# Side-chain swaps in a nanobody against a LOXL2 SRCR domain

The target is a scavenger receptor cysteine-rich (SRCR) domain of human lysyl oxidase homolog 2 (LOXL2), an enzyme that helps cross-link collagen and elastin. The site considered here combines β-strands, neighboring loops and short helical segments.

Target sequence: LRLNGGRNPYEGRVEVLVERNGSLVWGMVCGQNWGIVEAMVVCRQLGLGFASNAFQETWYWHGDVNSNKVVMSGVKCSGTELSLAHCRHDGEDVACPQGGVQYGAGVACS

Starting nanobody sequence: QVQLQESGGGLVQPGGSLRLSCAASGFTVRDTVLSWVRQAPGEGREWVSFISAKSGTQYYADSVKGRFTIARDNVKNTLYLLMDSLKSDDTAVYYCAKMVMYGKIVSVDYWGQGTQVTVSS

Predicted complex (target, then binder):
């Protein structure tokens, strides 16, 4: 798990690490239905405190022609998870509107 | 019991080199995805490098590509990070991490205690 493309180390587009064909790649999380509960889990997992905002669109950070694809979607957390991977999420069928780059989930931690 | 113990940190001048070690016990480094993560004061964690299980495929953050090398010694069960051409921006606590998979998602299973690297003139 990492934050990328933010203005400071406490803010950014959420990226998760996934295994693909024997390699490890960073991918984005779909921002559709992304909320503050999910942002809280991210901020806690990173040791960055509480979430002050959750972003369903991270258009501030688009324009990276080599940007990662959306690899995680349908994320729903209870709020107590120690890792975003422990939250409910879509299995094999990752879906995100408009190809995903503009709808990458983001957080601001405080 | 899983344990990760980092060592090799210290104070170094810009342009200098360090080798970090992560002695592992309770699991086999050969069969495990391992990573180095760093955290500078007042900043978030930055994933520095990964090494895949068995095949040893290596990944590096753009900020360290060409300067850092991740390696493992399966006989000594130890992970290394060879750091060259160090800059002040590399100052951080460096953690070794044992990774685990939940489906396709790779997450941290265990963190080491960290070793401080300070690059100052």
């Amino acid at each position: 798990l990492r934050l990328n493309g933010g203005r400071n180390p406490y803010e950014g587009r959420v990226e998760v690490l996934v295994e693909r064909n024997g390699s490890l790649v960073w991918g984005m999380v779909c921002g559709q239905n992304w909320g503050i509960v999910e942002a809280m889990v991210v901020c806690r997992q990173l040791g960055l405190g509480f979430a002050s905002n959750a972003f369903q669109e991270t258009w501030y950070w688009h324009g990276d022609v080599n940007s990662n694809k959306v690899v995680m979607s349908g994320v729903k957390c209870s709020g107590t998870e120690l890792s975003l991977a422990h939250c409910r999420h879509d299995g094999e069928d990752v879906a995100c509107p408009q190809g995903g780059v503009q709808y990458g989930a983001g957080v601001a931690c405080s | 019991q899983v344990q990760l113990q980092e060592s090799g940190g210290g104070l170094v001048q810009p342009g200098g080199s360090l080798r970090l070690s992560c002695a592992a016990s309770g699991f086999t480094v050969r069969d495990t995805v391992l990573s180095w993560v760093r955290q500078a004061p007042g900043e978030g964690r930055e994933w520095v490098s990964f090494i895949s299980a068995k095949s040893g495929t290596q990944y590096y953050a753009d900020s360290v590509k060409g300067r850092f090398t991740i390696a493992r010694d399966n006989v000594k069960n130890t992970l290394y990070l060879l750091m060259d051409s160090l800059k002040s921006d590399d100052t951080a606590v460096y953690y070794c991490a044992k990774m685990v998979m939940y489906g396709k998602i790779v997450s941290v299973d265990y963190w080491g205690q960290g070793t401080q690297v300070t690059v100052s003139s």

Every structure and binding effect described here is computed, and none has been measured. Residues are numbered sequentially along each chain, without an antibody numbering scheme. Each variant is made from, and compared with, the best design so far, called the template.

## S107L

S107 lies in the binder's third complementarity-determining region, CDR3. Its contacts are unknown, because the starting design cannot be placed reliably on the target. The prediction for S107L: worse. The leucine variant has no dependable placement either, so contacts cannot explain the result. Serine stays.

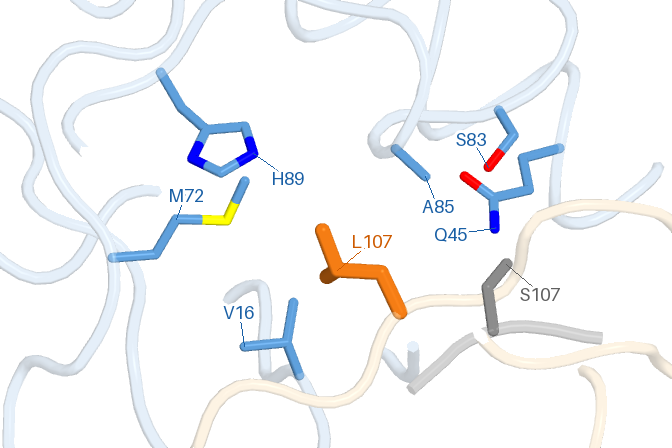
S107L near target Q45, M72, S83 and A85, with the old side chain in gray, the new one in orange and target residues in blue. In every panel, a dashed line is a polar contact in that particular model; the text counts only contacts that most of the models share.

## S107E

The same serine, still without assignable partners, becomes glutamate. The binder bearing S107E is predicted to stick to the target far better than the template.

The complex now has a credible arrangement, in which E107 hydrogen-bonds to target Q45 and S83 and rests against A85. A carboxylate can accept hydrogen bonds from these polar side chains, which serine may be too short to reach and leucine cannot satisfy. This variant becomes the template.

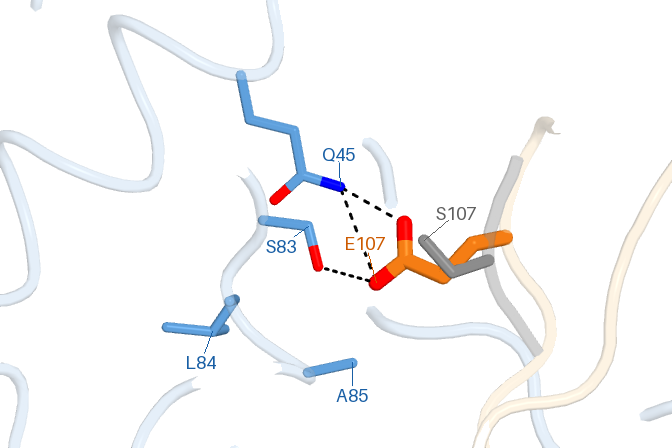
S107E beside target Q45, S83, L84 and A85.

## F50I/Y102Q/I105M

In the binder's CDR2, F50 lies against target L17, L24 and W26. In CDR3, Y102 meets target A85 and H86, and I105 meets M72 and A85. From what the model says, these swaps together likely have little effect on binding.

I50 keeps the leucines but loses W26, Q102 hydrogen-bonds to H86, and M105 adds target V16 and L84. Elsewhere, CDR2 gains hydrogen bonds while CDR3 loses contacts with target V18 and E19. Gains and losses may cancel, and the template is unchanged.

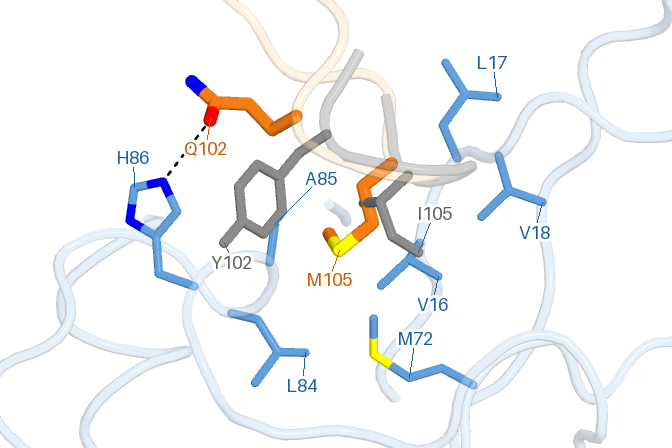
I105M and Y102Q among target V16, M72, L84, A85 and H86.

## F50Y/Y59I/I105V

Binder F50 and I105 start from the same nonpolar contacts, while Y59 in CDR2 grazes target L24 and W26. The computed verdict on F50Y/Y59I/I105V: far worse.

Y50 keeps the partners of phenylalanine, I59 leans on L24, and V105 touches target V18 in place of M72 and A85. Despite new polar contacts elsewhere, binder K104 and E107 lose hydrogen bonds to target V71 and S83, respectively. A shorter side chain at 105 or a hydroxyl in the nonpolar surroundings of 50 could be costly, but no single swap can be blamed. None is kept.

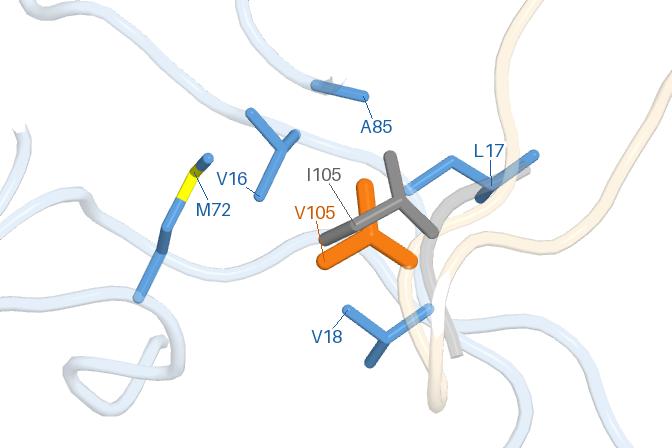
I105V with target V16, V18, M72 and A85.

## T57L/Y59V/Y102S

Binder T57, in CDR2, only brushes target G22, as Y59 does L24 and W26, while Y102 rests on A85 and H86. With all three swaps, the binder is expected to hold the target about as well as the template.

The new side chains make only glancing contacts, and binder E107 no longer rests on A85. Neither tyrosine appears essential in this setting. The template stays.

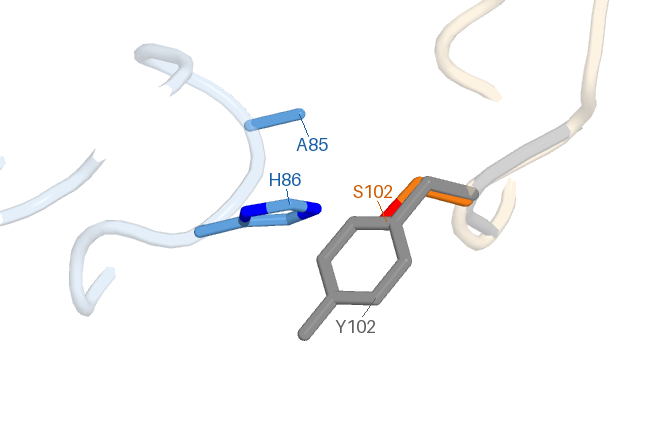
Y102S next to target A85 and H86.

## K104M

K104 in the binder's CDR3 touches target V18, pairs backbone to backbone with E19, and hydrogen-bonds to the backbone of V71. The model suggests that K104M leaves binding about where it was.

Methionine keeps the E19 pairing and trades the other contacts for target R20, while binder Y59 reaches target V25 and Y102 bonds to H86. The lysine side chain seems to offer little net advantage, but the swap is not adopted.

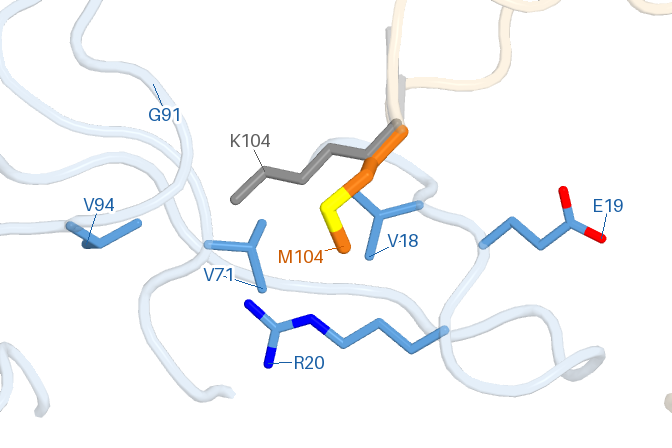
K104M near target V18, E19, R20 and V71.

## K104G

This swap removes the lysine side chain from its place beside target V18, E19 and V71. The predicted call on K104G: slightly better.

G104 only skims V18, but the backbone of binder G103 now hydrogen-bonds to target H89, and I105 reaches V16. Binder E107 loses its contact with A85. Glycine's flexibility may let the loop settle a little differently, though so small a gain supports no firm explanation. G104 joins E107 in the template.

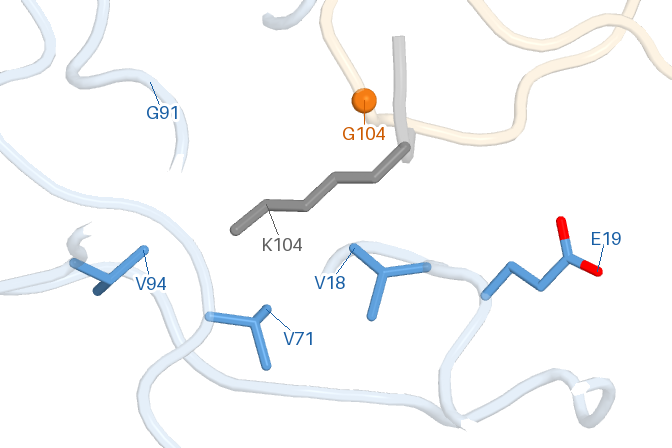
K104G with target V18, E19, V71 and G91.

## I105A

Binder I105 now nestles against target V16, M72 and A85. The binder carrying I105A is predicted to grip the target less well than the template.

Alanine makes only faint contact with this patch, and binder E107 loses its bond to target S83, although Y59 gains bonds to S23 and L24. A methyl group is probably too small to cover the nonpolar surface that isoleucine buries. Isoleucine is retained.

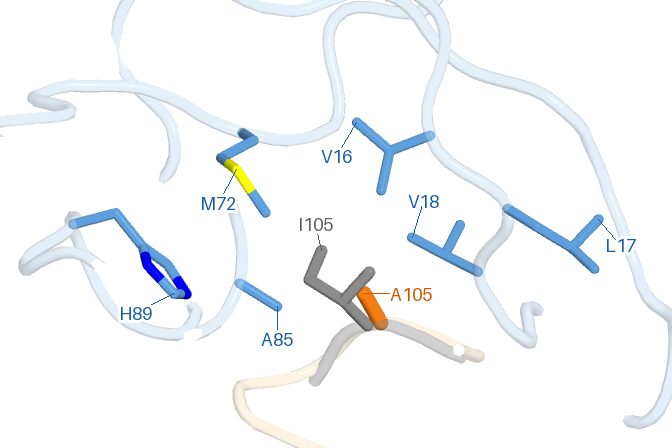
I105A facing target V16, L17, V18, M72 and A85.

## Q58P

Q58, in the binder's CDR2, has no lasting contact with the target. According to the model, Q58P likely makes no real difference to binding.

Proline finds no partner either, though binder V33 now touches target L24. The position appears to lie outside the working interface, and the template keeps glutamine.

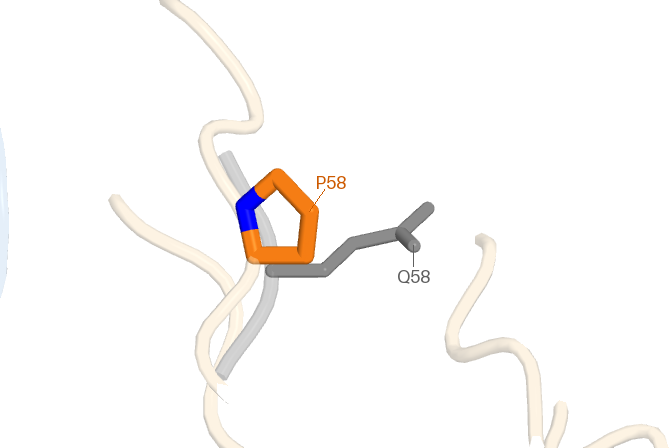
Q58P, with no target residue close enough to be drawn.

## T57Q

Binder T57 sits at the fringe of target G22 and S23. The modelled result for T57Q: about the same.

Glutamine lies against S23 and hydrogen-bonds to it, and binder framework residue R45 engages target Q45 and L46. Exposed hydrogen bonds often just replace bonds to water, which may explain the lack of benefit. The swap is set aside.

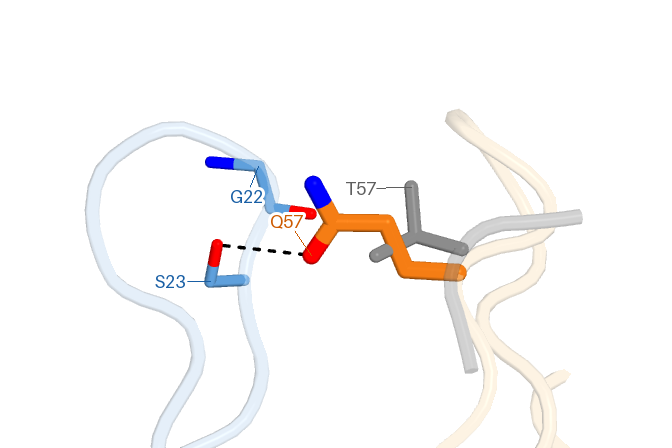
T57Q beside target G22 and S23.

## G104R

Binder G104 has only its light contact with target V18. With G104R, the binder is expected to stick about as well as the template.

Arginine restores the backbone pairing with target E19 but brings its positive charge close to target R20. Binder Y59 gains contacts, while G103, I105 and E107 lose theirs with H89, V16 and S83, respectively. These effects plausibly offset one another, and glycine stays.

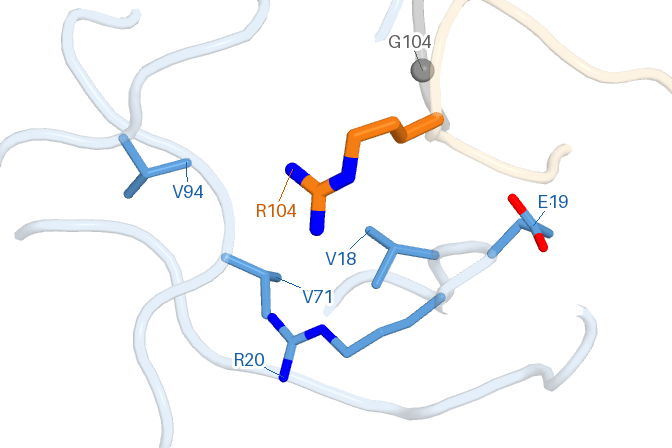
G104R near target V18, E19, R20 and V71.

## I105F

An aromatic ring replaces the binder isoleucine that contacts target V16, M72 and A85. By the model's account, I105F probably leaves binding much the same.

Phenylalanine keeps those partners and extends to target V18, V71 and H89. Binder E107 gains contact with A85, while G103 loses its bond to H89. The patch evidently has room for a ring, but isoleucine may already bury the part that matters, and it remains in the template.

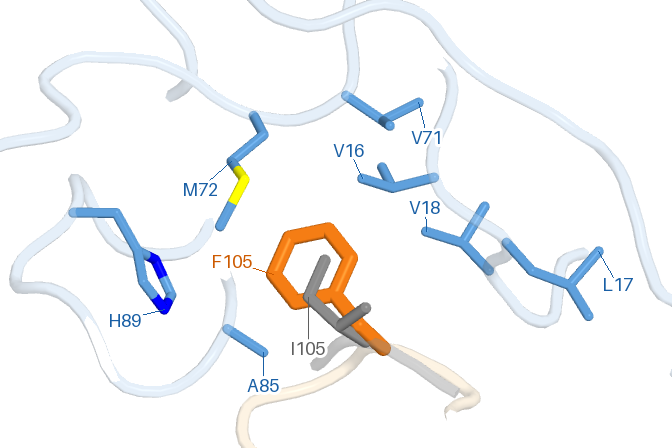
I105F among target V16, V18, V71, M72, A85 and H89.

## I105Y

The same isoleucine, against target V16, M72 and A85, becomes tyrosine. The prediction for I105Y: no clear difference.

Tyrosine covers the same residues as phenylalanine and adds a hydrogen bond to the backbone of target V71. CDR2 gains contacts, and binder G103 again loses its bond to H89. Extra bulk here seems tolerated but unrewarded, so the template stands.

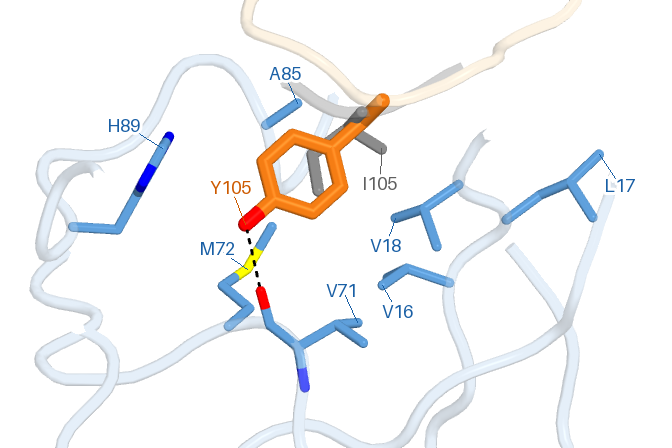
I105Y with target V16, V18, V71, M72, A85 and H89.

## G104W

Binder G104, just within reach of target V18, takes the largest side chain. The binder bearing G104W is computed to hold on about as well as the template.

Tryptophan spreads over target V18, H89, G91 and E92 and bonds to the backbones of E19 and V71. Binder Y59 also gains contacts, while G103 loses its bond to H89. The contacts do not explain why this broader footprint brings no gain. The swap is not carried forward.

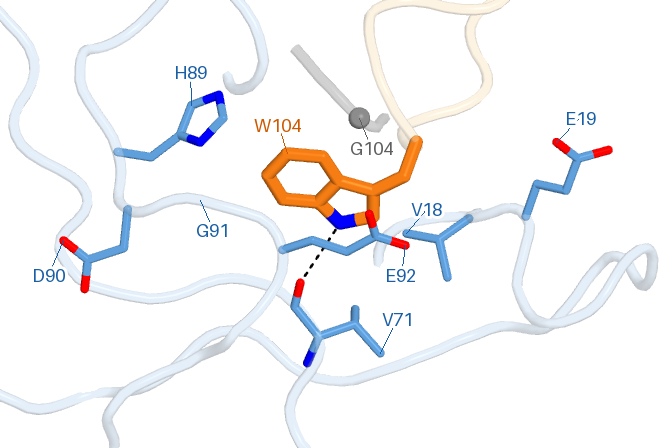
G104W near target V18, E19, V71, H89, G91 and E92.

## T32Y/M101K/G104Y

Binder T32, in CDR1, has no consistent partner. In CDR3, M101 grazes target E19 and G104 grazes V18. From what the model says, this combination likely enhances binding greatly.

K101 lies along E19 and forms a salt bridge with it. Y104 covers target V18, H89, G91 and E92 and bonds to the backbones of E19, V71 and G91, while Y32 finds no stable contact. Binder V33 and Y59 close onto target L24, and G103 loses its bond to H89.

Since tryptophan covers similar ground without benefit, the salt bridge and the bond to G91 are plausible contributors, but none of these swaps is tested alone. All three are kept.

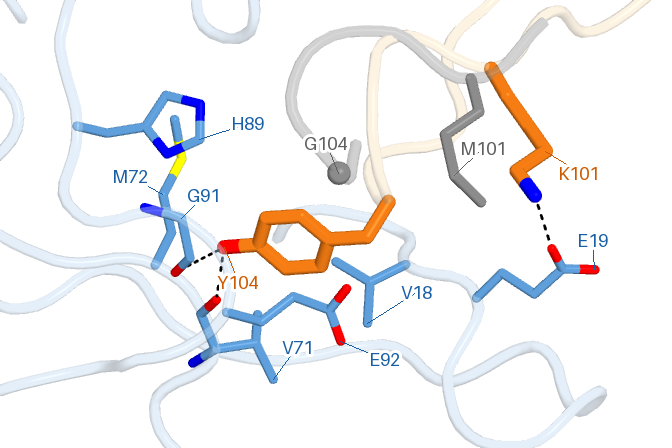
G104Y and M101K with target V18, E19, V71, H89, G91 and E92.

## T32Y/M101K/K104Y/S107E

These swaps, written relative to the start, define the best design of the series. It is predicted to bind far better than the starting nanobody, and its interface is modelled with confidence.

Final sequence: QVQLQESGGGLVQPGGSLRLSCAASGFTVRDYVLSWVRQAPGEGREWVSFISAKSGTQYYADSVKGRFTIARDNVKNTLYLLMDSLKSDDTAVYYCAKMVKYGYIVEVDYWGQGTQVTVSS

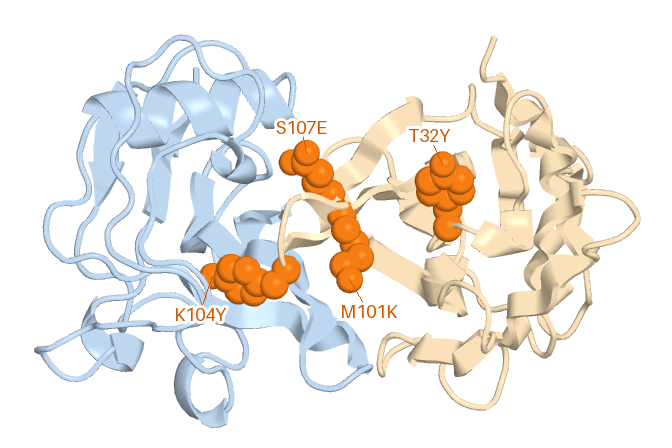
The whole final complex, with the target in pale blue, the binder in pale orange and the side chains that differ from the start as orange spheres.

## What this target wants from a binder

The predictions favor an interface led by CDR3, where the backbones of binder Y104 and V106 pair with target E19 and L17. The clearest single preference is glutamate at binder position 107, which bonds to target S83 and H86 in the final complex. Lysine at 101, opposite target E19, and tyrosine at 104, against the loop around H89, are favored as a set with Y32.

Binder position 105 calls for a substantial hydrophobic side chain over target M72 and A85. Isoleucine suffices, and aromatic rings do about as well. Binder V33, W47, F50 and Y59 together cover the nonpolar patch of target L17, L24 and W26, while the swaps tried at 57, 58 and 102 appear to matter little.

The predictions argue against leucine at 107, alanine at 105 and the combination F50Y/Y59I/I105V. They also caution against adding bulk merely to add contacts, since a larger footprint often leaves predicted binding unchanged.